User: The target is 2-amino-4-hydroxy-6-hydroxymethyldihydropteridine diphosphokinase.

Target sequence: MPVREKDFATAYLGLGSNLGDREGNLQRAVAILTATEGIEVERLSSWYETAPVGKTDQGWFLNGVAKIKTTMLPRELLLTVLAIEQRLGRVRRERWGPRNIDIDILLYDDLTVNEPDLAIPHPRLMERAFVLIPLAEIAPELILPDGRPAGVAAAGPFPGQEVLPYRGNRC

Starting minibinder: EPEPTEEEIAEFLYEEEGDKLSELLGRPFTRESALEVVDEIVERPDIYAGIRRRARRWRRRKRRLGLWRR

Reply: Every structure and every effect on binding described here is a computational prediction, not a measurement.

User: In the first round, are the binder substitutions Ile9 to Ala and Ile51 to Leu likely to hurt the interaction?

Reply: No, together they are predicted to help greatly, and this variant becomes the parent sequence. Position 9, in helix 1, has no lasting target contact with either side chain. In helix 3, Leu51 rests against target Ala35 as isoleucine does, while elsewhere binder Val37 loses contact with target Arg28. These contacts do not explain the gain, and neither substitution can be credited alone.

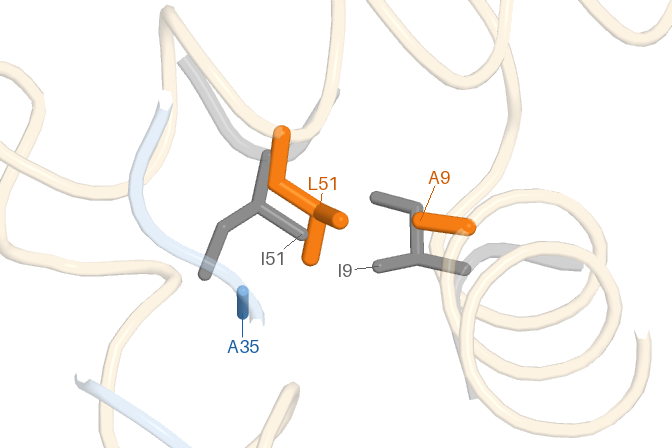
Ile9 to Ala and Ile51 to Leu with target Ala35, showing old side chains in gray, new ones in orange and target residues in blue. Dashes in these pictures mark polar contacts in a single prediction; the discussion ignores those that don't recur across predictions.

User: Does Phe29 to Ile make this a better binder?

Reply: No, it is predicted to be a far worse one. Phe29, in the loop after helix 1, lies against target Ala31, whereas isoleucine finds no stable contact. The shorter, branched side chain probably cannot reach the surface that the ring covers.

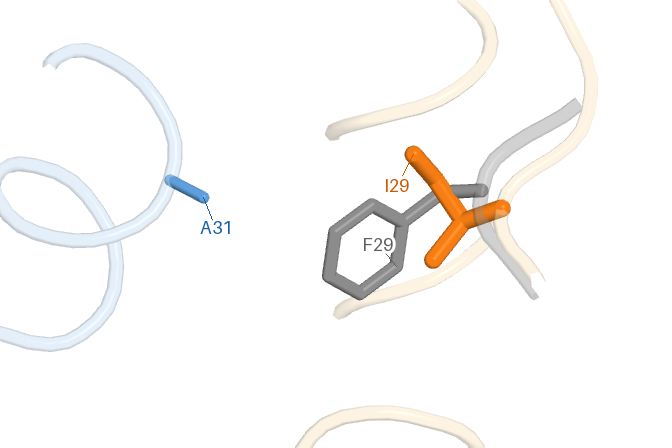
Phe29 to Ile, with target Ala31.

User: Is binder Glu40 to Tyr a gain-of-affinity substitution?

Reply: Yes, predicted affinity improves, and Tyr40 joins the parent sequence. The glutamate, in helix 2, lies against target Arg28 and forms salt bridges with Arg28 and Arg99. Tyrosine hydrogen-bonds to target Arg28, packs against Arg28, Leu88 and Val91, and makes a backbone hydrogen bond to Arg87. Covering more nonpolar surface seems to outweigh losing the charge pairs.

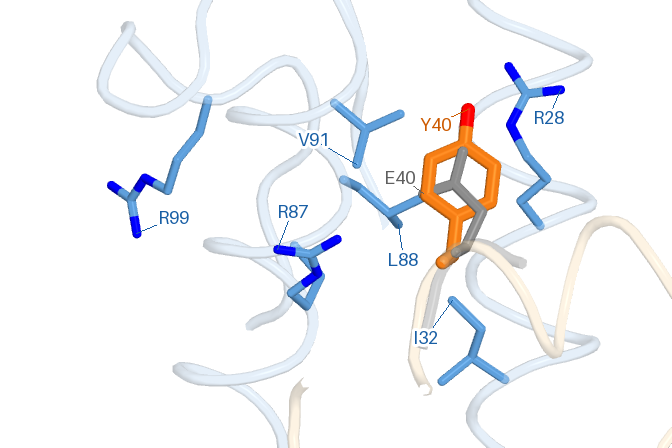
Binder Glu40 to Tyr, with target Arg28, Arg87, Leu88, Val91 and Arg99.

User: Is the Glu36 to Asp variant worth pursuing for binding?

Reply: No, it is expected to bind worse. Glu36, in helix 2, both packs against target Arg28 and pairs with its charge. Aspartate, one methylene shorter, keeps the salt bridge but loses the packing, and binder Tyr40 loses its hydrogen bond to the same arginine. Reach appears to matter as well as charge.

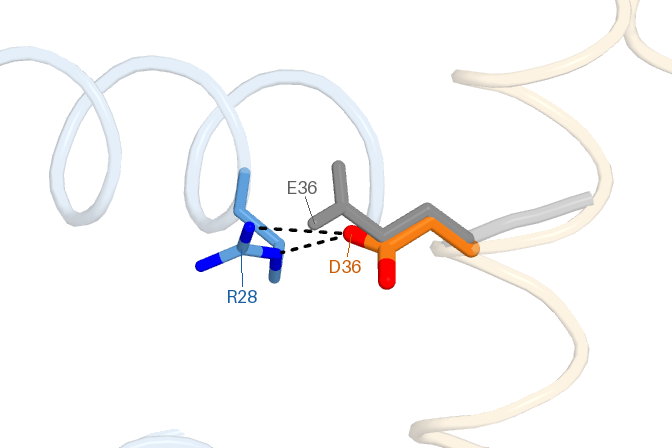
Glu36 to Asp, with target Arg28.

User: Is Leu21 to Tyr likely to hurt the interaction?

Reply: Yes, it is predicted to hurt badly. Leu21, in helix 1, nestles against target Val30, Ala31 and Thr34. Tyrosine adds a hydrogen bond to the backbone of target Ala35 but leaves Val30. Nearby, binder Leu13 and Glu17 lose their packing, and binder Lys20 loses its salt bridge with target Glu40. The bulky ring may disturb how the helix sits.

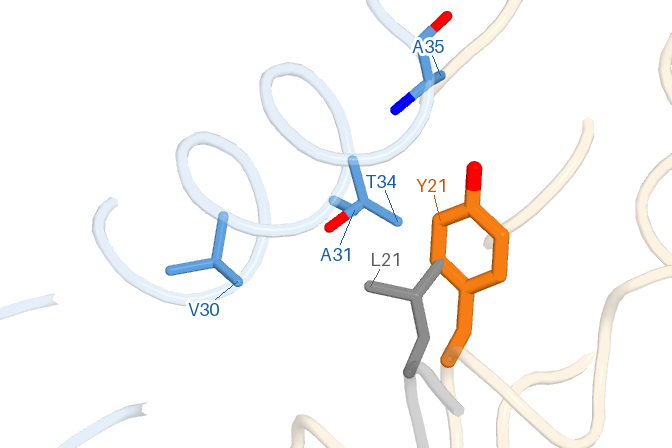
Leu21 to Tyr, with target Val30, Ala31, Thr34 and Ala35.

User: Do Lys20 to Thr and Glu36 to Arg together make a better binder?

Reply: No, predicted binding is far worse. In the parent sequence, Lys20 pairs with target Glu40 and hydrogen-bonds to the backbone of target Val41, while Glu36 pairs with target Arg28. The variant cannot be placed reliably on the target, so its contacts are unknown. Removing one charge and reversing another plausibly spoils both pairings, but this round cannot separate their effects.

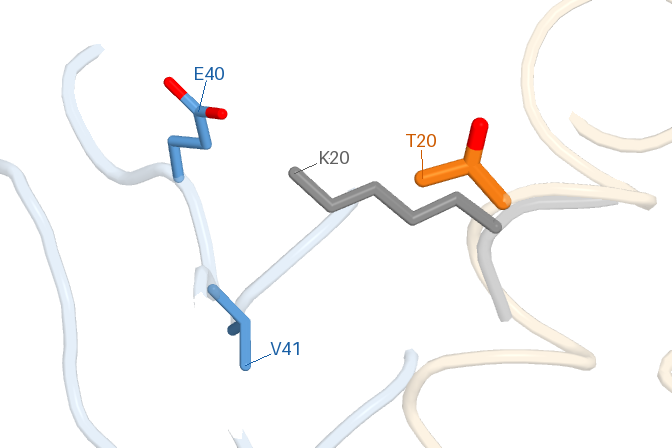
Lys20 to Thr, with the variant laid onto the parent sequence's pose beside target Glu40 and Val41.

User: Does Glu36 to Tyr bring a gain in affinity?

Reply: No, it sharply reduces predicted affinity. Tyrosine still lies against target Arg28 but cannot form glutamate's salt bridge, and binder Tyr40 again loses its hydrogen bond there. Taken with the aspartate result, this suggests that the position needs both negative charge and length, with charge mattering more.

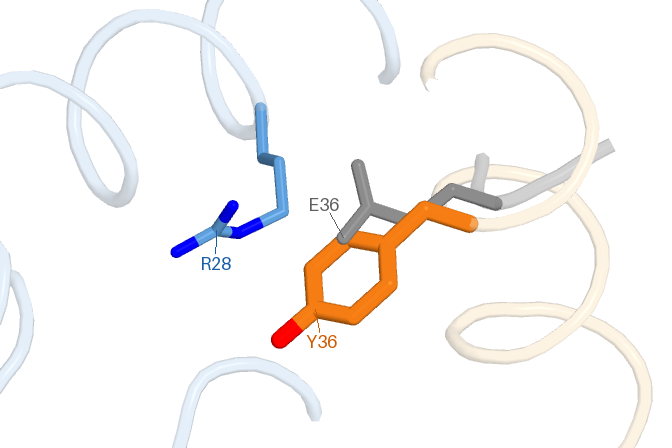
Glu36 to Tyr, with target Arg28.

User: Is the Leu24 to Met variant worth pursuing?

Reply: Not for binding, which is predicted to be about the same, so the parent sequence keeps leucine. From helix 1, Leu24 meets Val41, Arg43 and Leu44 on a target strand. Methionine retains Val41 and Leu44, so a flexible nonpolar side chain of similar size apparently does much the same job.

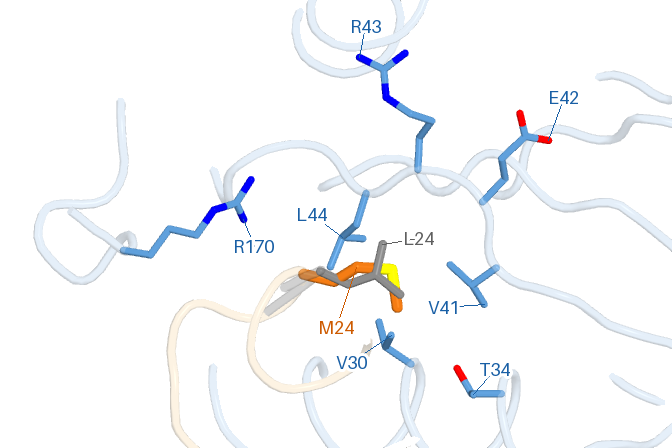
Leu24 to Met, with nearby target residues including Val41, Arg43 and Leu44.

User: Is binder Arg27 to Gln likely to weaken the interaction?

Reply: Yes, the predicted loss is large. Arg27, in the loop after helix 1, forms a salt bridge with target Glu23. The neutral glutamine instead hydrogen-bonds to the target's own Gln27, which seems a poor exchange for the positive charge.

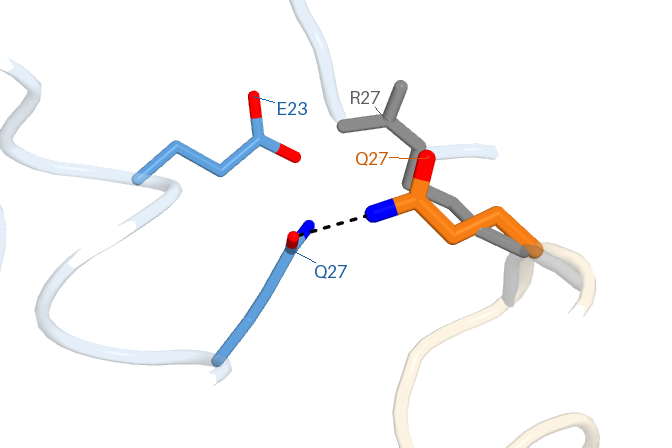
Binder Arg27 to Gln, with target Glu23 and Gln27.

User: Do Leu25 to Lys and Phe29 to Tyr improve the binder?

Reply: No, they are predicted to make it far worse. Leu25, in helix 1, normally covers target Gln27 and Val30, and Phe29 covers target Ala31. No dependable binding arrangement emerges for the variant. A charge and a hydroxyl may be costly to bury on this largely nonpolar patch, though neither substitution can be blamed individually.

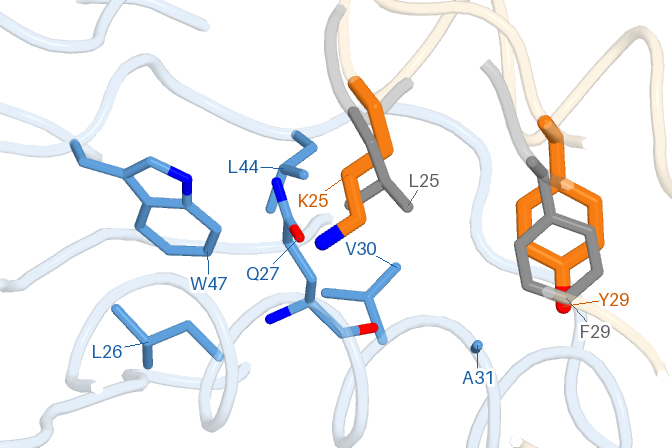
Leu25 to Lys and Phe29 to Tyr, with target residues including Gln27, Val30 and Ala31.

User: Is Asp39 to Glu a gain-of-affinity substitution?

Reply: No, computed affinity falls steeply. At this helix 2 position, aspartate and glutamate alike only graze target Arg87, so the contacts leave the loss unexplained.

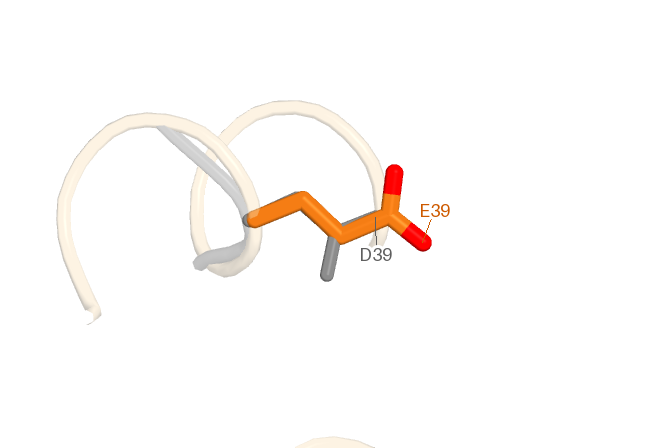
Asp39 to Glu, with no target residue close enough to be drawn.

User: Is the Leu21 to Thr variant worth pursuing for binding?

Reply: No, it is predicted to bind worse. Threonine keeps leucine's contact with target Ala31 and hydrogen-bonds to Thr34, but no longer reaches Val30. Binder Arg27 also shifts from target Glu23 to Gln27, and binder Glu17 and Leu51 lose their packing. A small polar side chain probably underfills the site.

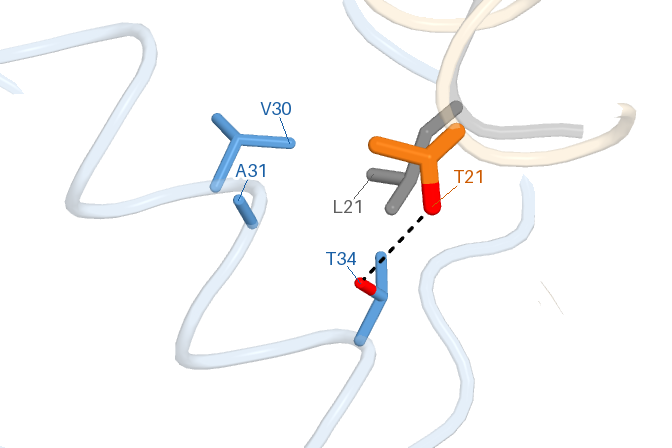
Leu21 to Thr, with target Val30, Ala31 and Thr34.

User: Is Arg27 to Lys likely to hurt the interaction?

Reply: No, the predicted interaction stays about the same, and the parent sequence keeps arginine. Lysine lacks the salt bridge with target Glu23 and merely brushes target Gln27 and Arg170. Given how glutamine fares, positive charge here may matter more than that particular pairing.

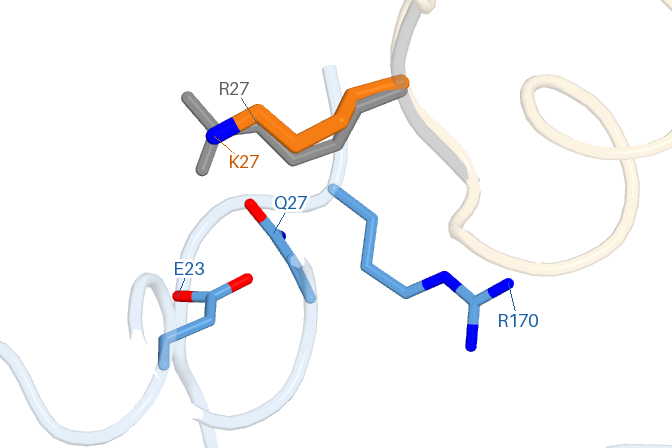
Arg27 to Lys, with target Glu23, Gln27 and Arg170.

User: Do Glu17 to Leu and Leu21 to Met make this a better binder?

Reply: No, a worse one by prediction. In helix 1, Glu17 leans on target Thr34, whereas Leu17 only skims Thr34 and Ala35. Met21 keeps target Ala31 and Thr34 but trades Val30 for Ala35. Binder Lys20 also loses its salt bridge, Leu24 its contact with target Leu44, and Phe29 its contact with target Ala31. Neither substitution is isolated, but every replacement of Leu21 gives up target Val30, suggesting that this contact matters.

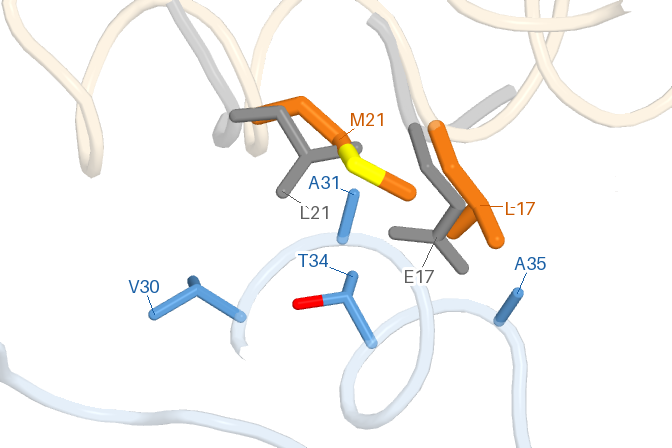
Glu17 to Leu and Leu21 to Met, with target Val30, Ala31, Thr34 and Ala35.

User: Does Arg44 to Met raise affinity?

Reply: Yes, modelled affinity improves, and Met44 enters the parent sequence. Arg44, in the loop after helix 2, lies against target Ala83 and Arg87 and hydrogen-bonds to Gln86. Methionine drops that bond, keeps the packing and adds target Ile32 and Ile84. It probably suits this nonpolar patch better and avoids placing a positive charge beside target Arg87. Among other shifts, binder Tyr40 gains packing against target Arg87 and loses its hydrogen bond to Arg28, so that bond appears dispensable.

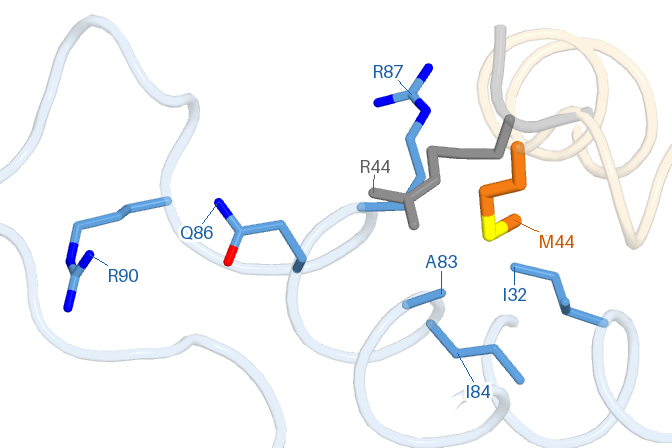
Arg44 to Met, with target Ile32, Ala83, Ile84, Gln86 and Arg87.

User: With Met44 in place, is the Arg27 to Lys variant worth pursuing?

Reply: Not for binding, which is expected to be essentially unchanged, so arginine stays. This time lysine preserves the salt bridge with target Glu23, again consistent with either positive side chain serving here.

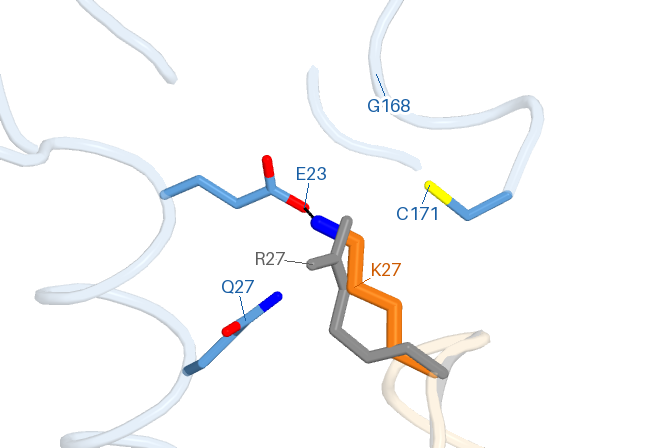
Arg27 to Lys, with target Glu23, Gln27, Gly168 and Cys171.

User: Which design is best overall?

Reply: It is the one combining Ile9 to Ala, Ile51 to Leu, Glu40 to Tyr and Arg44 to Met. It is predicted to bind far better than the start, with a confidently modelled interface.

Its sequence: EPEPTEEEAAEFLYEEEGDKLSELLGRPFTRESALEVVDYIVEMPDIYAGLRRRARRWRRRKRRLGLWRR

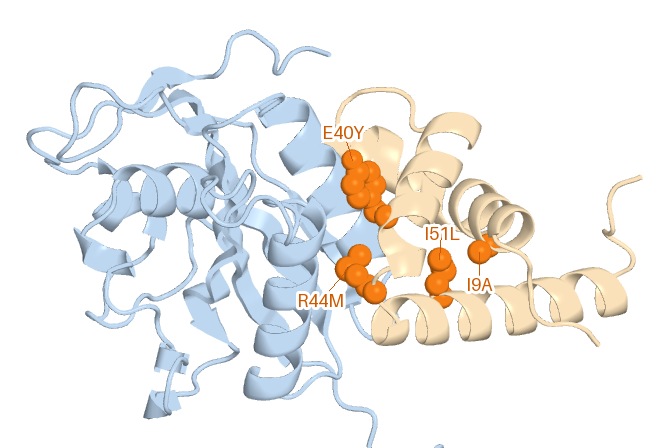
The whole final complex, with the target in pale blue, the binder in pale orange and side chains that differ from the start as orange spheres.

User: What does this target want from a binder?

Reply: The predictions favor a closely fitted nonpolar center. Binder Leu21, Leu25 and Phe29 cover the target helix around Val30 and Ala31, and leucine or methionine at binder position 24 meets the neighboring strand. Binder Tyr40 and Met44 are preferred to the original charged residues near target Ile32, Ile84 and Leu88. Binder Ala9 and Leu51 are favored as a pair, for reasons the contacts do not reveal.

Around that center, they favor complementary charges: binder Glu36 facing target Arg28, and arginine or lysine at binder position 27 near target Glu23. Binder Lys20 also pairs with target Glu40, and binder Arg53 and Arg57 with target Glu37, though no round isolates their contributions.

On the binder, the predictions argue against a bulky aromatic or small polar residue at 21, isoleucine in place of the ring at 29, removing the charge at 27 or 36, and shortening Glu36 or lengthening Asp39, however conservative those last substitutions look.